Interviewer: The target is a DUF1330 domain-containing protein from Pseudomonadota.

Target sequence: MALGDQEPVYMINLVRYRAEADYGGKAELAACTGREAYFQRYAPAFNQVAAGEDYSVFWVGNVRGVLVGTPDEAWDDIVIVRYSNFATLRRILENPAYEKNAALHRRAALADWKFIVTTQPDLPK

Starting minibinder: DVWRIYQELARKAREAVRKGDEESLEEFLKEVKKEIEKNGLTEEEVEDLAFILTVVFQSSTGFDENKFKELKEFFKEILKELR

Computed backbone of the complex, before any changes:
């Protein structure tokens, strides 16, 4: 079943940055780290594409360590963005301006990325 | 569970994009159509699937505009058939 129109989605982004942002040699942009490309280029471009939509950053966390797990599970940051519903997320990412103006920066910034759909359950009993 | 179908098709989409050849993409899209029909996905569920696969294509290393266009045309035709 599709996610309902009344159900906010919390998109979990697990990101690992490139040491240096990689535009494939095509961009006339100043060199920067992947993290700098993500927060200084991708995030503003995303916010511009998503202007007027019902979304907000729920959480940004710098990963300081994995206490239980394996070294291969080391992510750099966890970013959680809330969207009013799945259709809001869909509308933003399907906007041609997203691919044209934002997606290149995400691809340049990230060495790895997990994009996980969650919803917040009704709590507690 | 429709989300298990989405997740499996997203995984296969990544494999098709990584291989990069037209034959692999055509084979993948044929499977997508089979899964839609087999599971009786609704129009809304197909729209969500189209979006999910769009994200996979847009997030791929070596983004291929021609394959992206082919994906969009595929879903346009599927949605027309659903009304």
């Amino acid at each position: 079943m599709a996610l309902g129109d009344q159900e906010p989605v919390y998109m979990i982004n697990l990101v690992r940055y490139r040491a240096e942002a990689d535009y494939g040699g095509k961009a006339e942009l100043a060199a920067c780290t992947g993290r700098e490309a993500y927060f200084q280029r991708y995030a503003p471009a995303f916010n511009q594409v998503a202007a007027g939509e019902d979304y907000s950053v729920f959480w940004v966390g710098n990963v300081r360590g994995v206490l239980v797990g394996t070294p291969d599970e080391a992510w750099d940051d966890i970013v959680i963005v809330r969207y009013s519903n799945f259709a809001t997320l869909r509308r933003i990412l399907e906007n041609p301006a997203y691919e044209k103006n934002a997606a290149l920066h995400r691809r340049a910034a990230l060495a790895d990325w997990k994009f996980i759909v969650t919803t917040q359950p009704d709590l507690p009993k | 569970d429709v989300w298990r179908i989405y997740q499996e098709l997203a995984r296969k989409a990544r494999e098709a994009v990584r291989k990069g050849d037209e034959e692999s993409l055509e084979e993948f899209l044929k499977e997508v159509k089979k899964e839609i029909e087999k599971n009786g996905l609704t129009e809304e569920e197909v729209e969500d699937l189209a979006f999910i696969l769009t994200v996979v294509f847009q997030s791929s290393t070596g983004f291929d505009e021609n394959k992206f266009k082919e994906l969009k045309e595929f879903f346009k035709e599927i949605l027309k058939e659903l009304r």

Designer: All structures and outcomes here come from comparing computed predictions, and none is measured.

Interviewer: The first candidate is F63H, in a binder loop where F63 rests against the target's E99 and R107. Could you help me understand its effect on recognition?

Designer: Predicted recognition looks essentially the same. H63 finds no lasting partner, and binder Q58 loses its backbone hydrogen bond to target R107. The contacts don't explain why those losses are tolerated. The starting design remains the baseline.

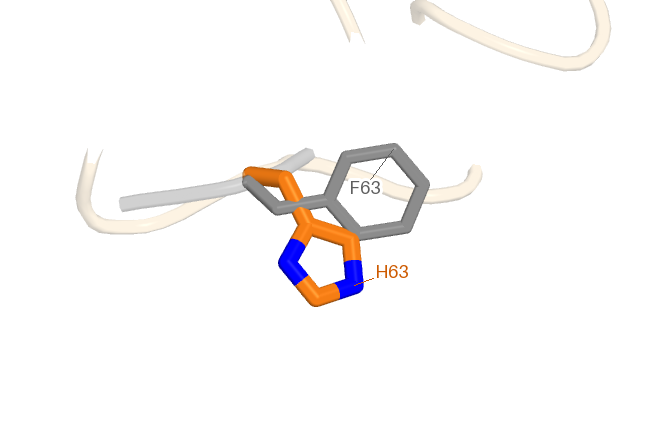
F63H, with the old binder overlaid on the new pose: the old side chain is gray and the new one orange, while target residues, blue in close-ups, are too distant to appear here. Dashes in these pictures mark polar contacts in a single prediction; the text counts only contacts that most of the models share.

Interviewer: Binder E47, in helix 3, forms a salt bridge with target R90. Is the E47N variant a stronger binder?

Designer: No, it's predicted to bind about as well, so the baseline stands. Its pose is uncertain, but neutral asparagine cannot form a salt bridge, which suggests this one is dispensable.

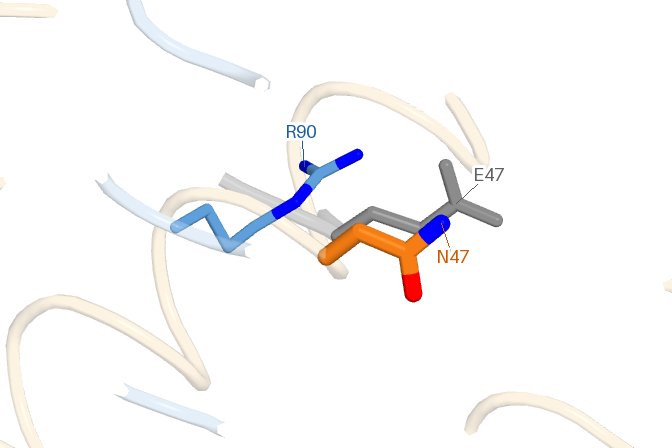
E47N, shown with target R90.

Interviewer: V2, in the binder's first helix, has no consistent contact with the target. Weaker or stronger with V2L?

Designer: Neither, by prediction, and the mutation isn't kept. Leucine can't be placed reliably, though a conservative swap at an unengaged position might well matter little.

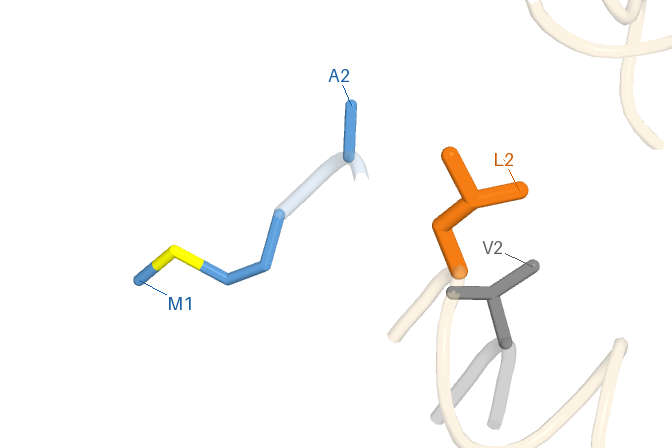
V2L, shown with target M1 and A2.

Interviewer: Binder F51, in helix 3, nestles among the target's helical residues F86, L89, R90, L93 and E94. What does F51Y do to recognition?

Designer: Recognition is predicted to suffer, so F51 stays. No trustworthy pose emerges, but tyrosine's added hydroxyl may be costly to bury in this largely hydrophobic patch.

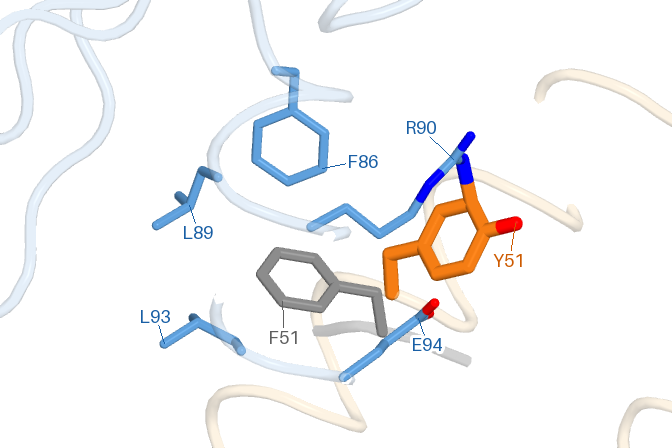
F51Y, shown with target F86, L89, R90, L93 and E94.

Interviewer: In the same binder helix, E44 grazes target A2, and V55 lies against target F115, on a strand. Is E44Y+V55A a stronger binder?

Designer: No, it's modelled as weaker, and both mutations are dropped. The new arrangement is unclear. Alanine could leave F115 less covered, but that can't be separated from the effect of the bulky tyrosine.

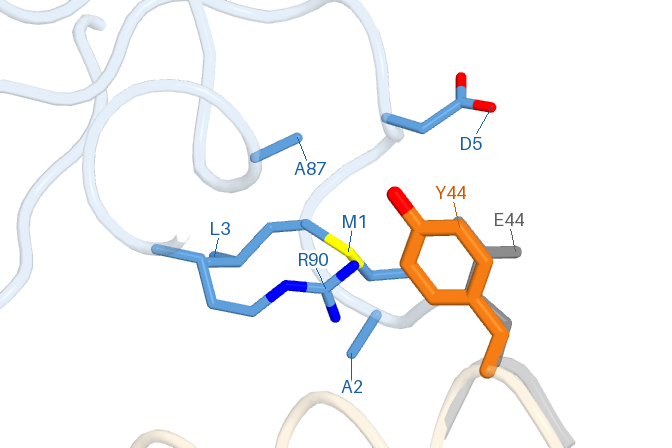
E44Y, shown with target M1, A2, L3, D5, A87 and R90.

Interviewer: Binder Q58, also in helix 3, has backbone hydrogen bonds to target R106 and R107. Weaker or stronger with Q58Y?

Designer: Neither, in the prediction, so the baseline holds. Y58 only brushes target E99, and those hydrogen bonds are gone. Perhaps they contribute little in this design.

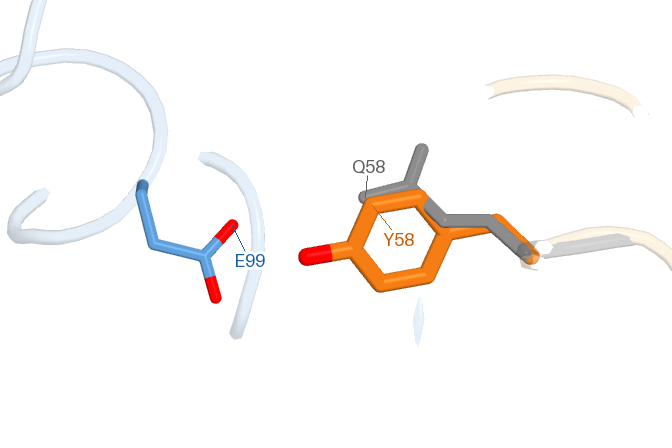
Q58Y, shown with target E99 and the old binder overlaid on the new pose.

Interviewer: Binder W3, in helix 1, contacts target L3, F86 and V117, while F68, in helix 4, has no stable target partner. How does W3M+F68Y affect recognition?

Designer: Predicted recognition improves greatly, and this becomes the baseline. M3 merely skims target M1, and Y68 skims target E99. Elsewhere, binder R14 gains a salt bridge to target D112, lies against W113 and hydrogen-bonds to its backbone. The links from binder E47 to target R90, D48 to F86 and Q58 to R106 disappear. The binder may be settling differently to engage the target's strand, though neither mutation can be credited alone.

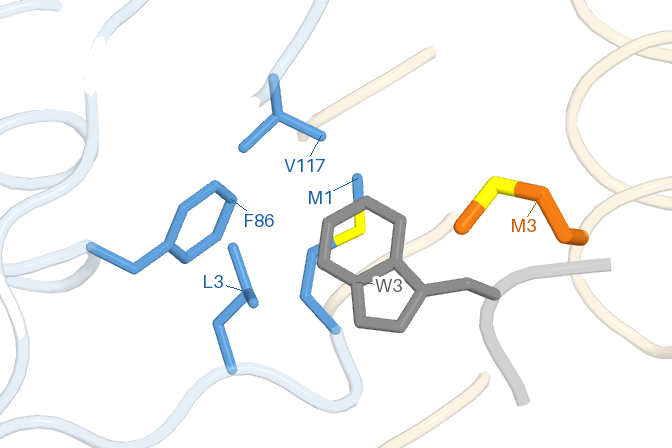
W3M, shown with target M1, L3, F86 and V117.

Interviewer: On this baseline, binder F51 still sits among target F86, L89, R90, L93 and E94. Is F51Y a stronger binder here?

Designer: No, it's predicted to be far weaker and is discarded. Again the pose is unresolved. A setback on both baselines suggests that the patch has little room or tolerance for the hydroxyl.

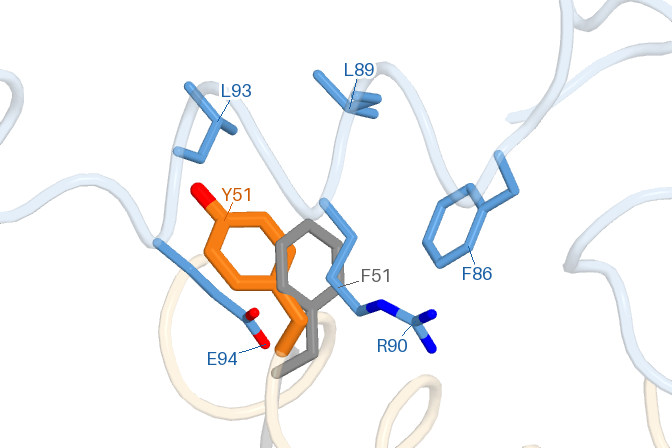
F51Y, shown with target F86, L89, R90, L93 and E94.

Interviewer: Binder V56, in helix 3, makes only glancing contact with target W113. Weaker or stronger with V56A?

Designer: Weaker, as computed, so valine stays. A56 has no persistent target contact. Binder V55 picks up target W113 and Q58 hydrogen-bonds to target E99, but R14 loses its hold on D112 and W113. Valine may help position the binder so that R14 can reach them.

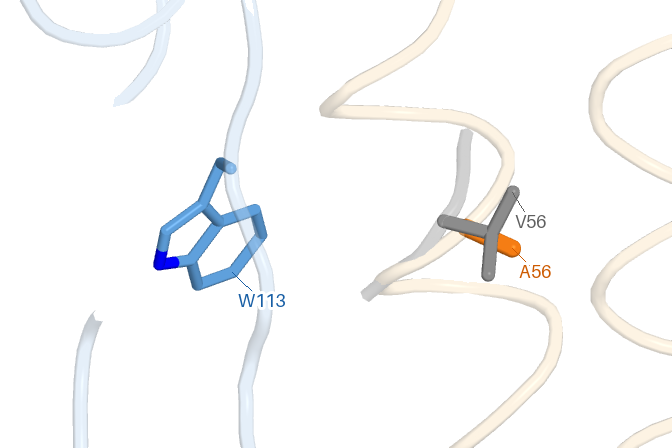
V56A, shown with target W113.

Interviewer: S60, in the binder's loop, lightly touches target R107 and W113. What happens to recognition with S60Q?

Designer: It suffers badly in the prediction, and serine is retained. Q60 just grazes R107. Binder M3 meets target L3, E47 regains R90 and D48 regains F86, while R14 lets go of D112 and W113. The longer side chain may push the binder off the strand, a loss the recovered contacts apparently don't repay.

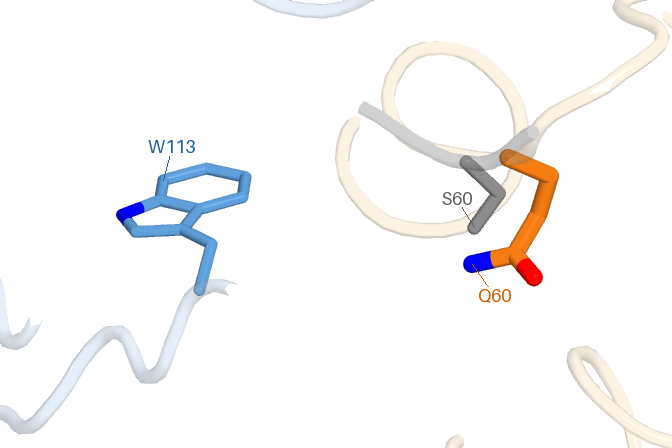
S60Q, shown with target W113.

Interviewer: Binder Q58 now leans on target Y98, hydrogen-bonds to L93's backbone and keeps its backbone bond to R107. Binder Y68 brushes target E99. Is Q58K+Y68R a stronger binder?

Designer: No, its predicted binding is much weaker, and neither mutation is carried forward. There is no dependable pose to explain it. Positive charges near E99 might look attractive, but partly burying a charge can be costly, and either mutation could be responsible.

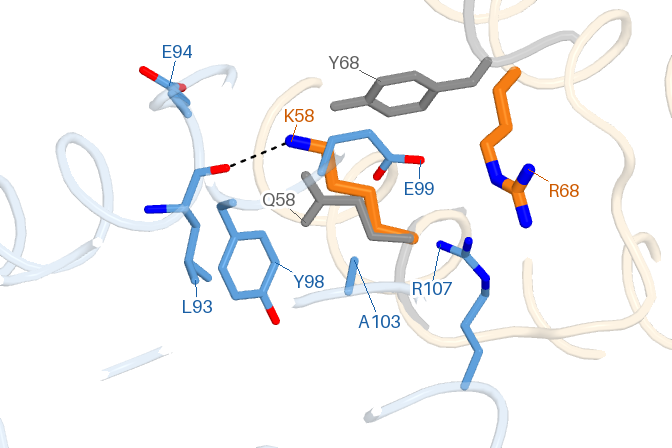
Q58K+Y68R, shown with target L93, E94, Y98, E99, A103 and R107.

Interviewer: Take that same Q58, touching target L93, Y98 and R107. Weaker or stronger with Q58L?

Designer: Stronger, by prediction, making this the new baseline. L58 fits against target Y98, E99 and A103 and keeps the backbone bond to R107, although binder R14 and S59 lose their backbone-mediated hydrogen bonds with target W113. A moderately sized nonpolar side chain seems to suit this surface, where the bulkier tyrosine brings no gain on the starting design.

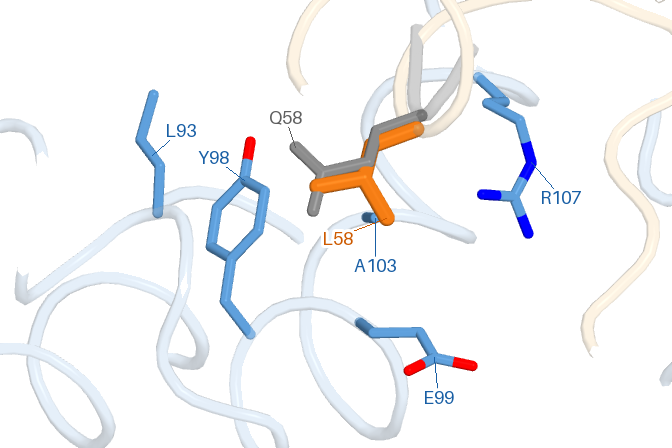
Q58L, shown with target L93, Y98, E99, A103 and R107.

Interviewer: Back to binder V56, at the fringe of target W113. Could you explain the effect of V56M on recognition?

Designer: Modelled recognition suffers, so the baseline is unchanged. Despite its length, methionine makes no lasting target contact. With alanine also unfavorable, valine's compact, branched shape may be what matters.

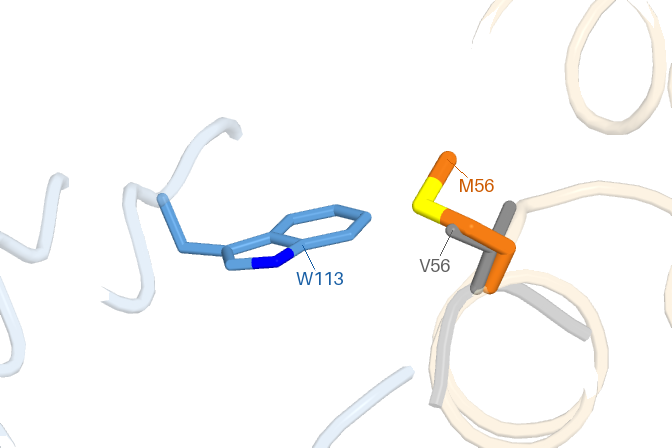
V56M, shown with target W113.

Interviewer: Binder F63 still rests against target E99 and R107. Is the F63Q variant a stronger binder?

Designer: No, it's expected to be far weaker, and F63 stays. The placement of glutamine is uncertain. Since histidine is tolerated, a flat ring may be useful in this loop, though those candidates come from different baselines.

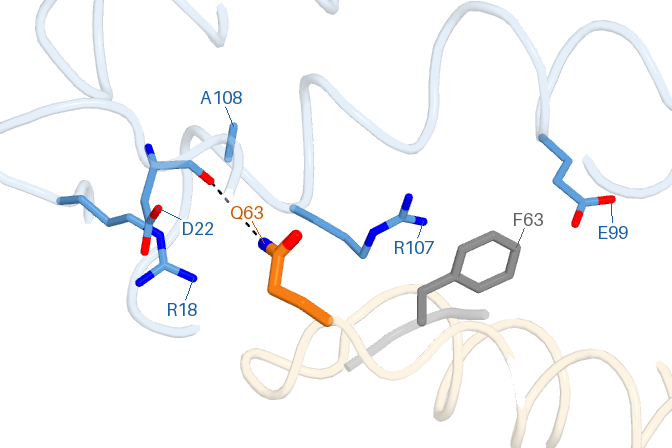
F63Q, shown with target R18, D22, E99, R107 and A108.

Interviewer: Binder S59, at the end of helix 3, hydrogen-bonds to target R106 and lies against W113. Weaker or stronger with S59Q?

Designer: Stronger in the prediction, and it joins the baseline. Q59 keeps those contacts, adds a hydrogen bond to target Y98, runs alongside R106 and restores the backbone bond to W113. Binder L58 gives up target A103. Glutamine's longer reach probably lets it fill space while satisfying polar partners.

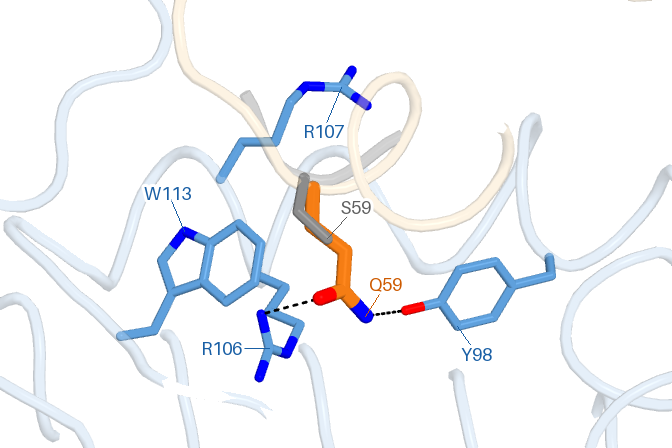
S59Q, shown with target Y98, R106, R107 and W113.

Interviewer: Binder F51 remains surrounded by target F86, L89, R90, L93 and E94. How does F51M change recognition?

Designer: Predicted recognition suffers severely, so phenylalanine is kept. M51 reaches F86, R90 and E94 but loses L89 and L93. Being hydrophobic seems insufficient: taken with the tyrosine results, this points to a need for the unsubstituted ring.

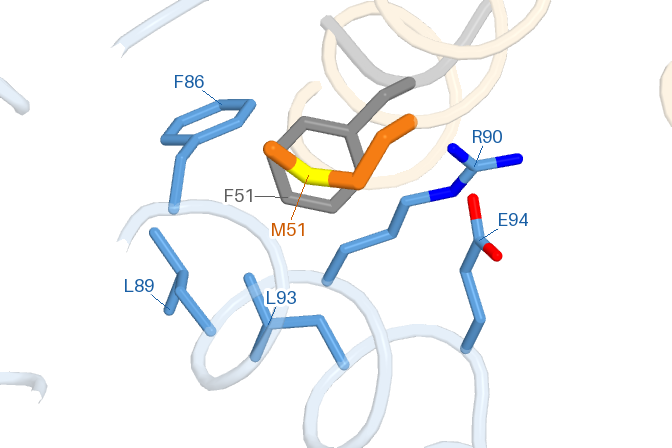
F51M, shown with target F86, L89, R90, L93 and E94.

Interviewer: V32, in the binder's second helix, has no regular contact with the target. Is V32A a stronger binder?

Designer: No, it's computed to bind about as well and isn't adopted. A32 also stays out of contact, which probably explains the indifference. Binder D48 gains a hydrogen bond to target M1's backbone, without evident benefit.

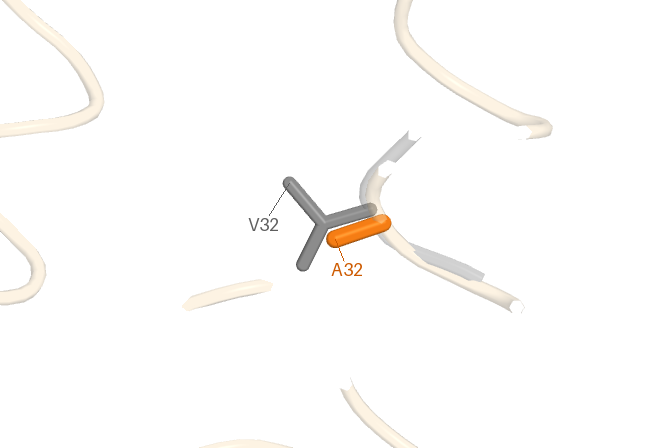
V32A, with no target residue near enough to draw.

Interviewer: Which design comes out best overall?

Designer: The one carrying W3M+Q58L+S59Q+F68Y. It is predicted to bind far better than the starting design, and its interface is modelled with confidence.

Final sequence: DVMRIYQELARKAREAVRKGDEESLEEFLKEVKKEIEKNGLTEEEVEDLAFILTVVFLQSTGFDENKYKELKEFFKEILKELR

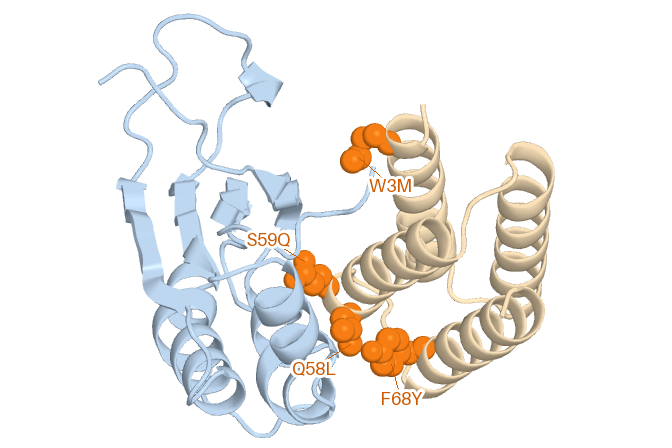
The final complex, with the target pale blue, the binder pale orange and the side chains that differ from the start as orange spheres.

Interviewer: So what does this target want from a binder?

Designer: The predictions favor an interface built around the binder's third helix. Phenylalanine at 51 fills the patch around target F86, L89 and L93, and valine at 55 covers F115. Nonpolar leucine at 58 suits target Y98 and E99, while the long, polar glutamine at 59 links Y98, R106 and W113. Around that core, binder R14 supplies a positive charge for target D112 and rests on W113, the rings of F63 and Y68 meet target E99, and T61 hydrogen-bonds to target R18.

They disfavor tyrosine or methionine at binder position 51, alanine or methionine at 56, glutamine at 60 or 63, and the pairs E44Y+V55A and Q58K+Y68R. They also favor preserving R14's reach to the target's strand over recovering the salt bridge between binder E47 and target R90.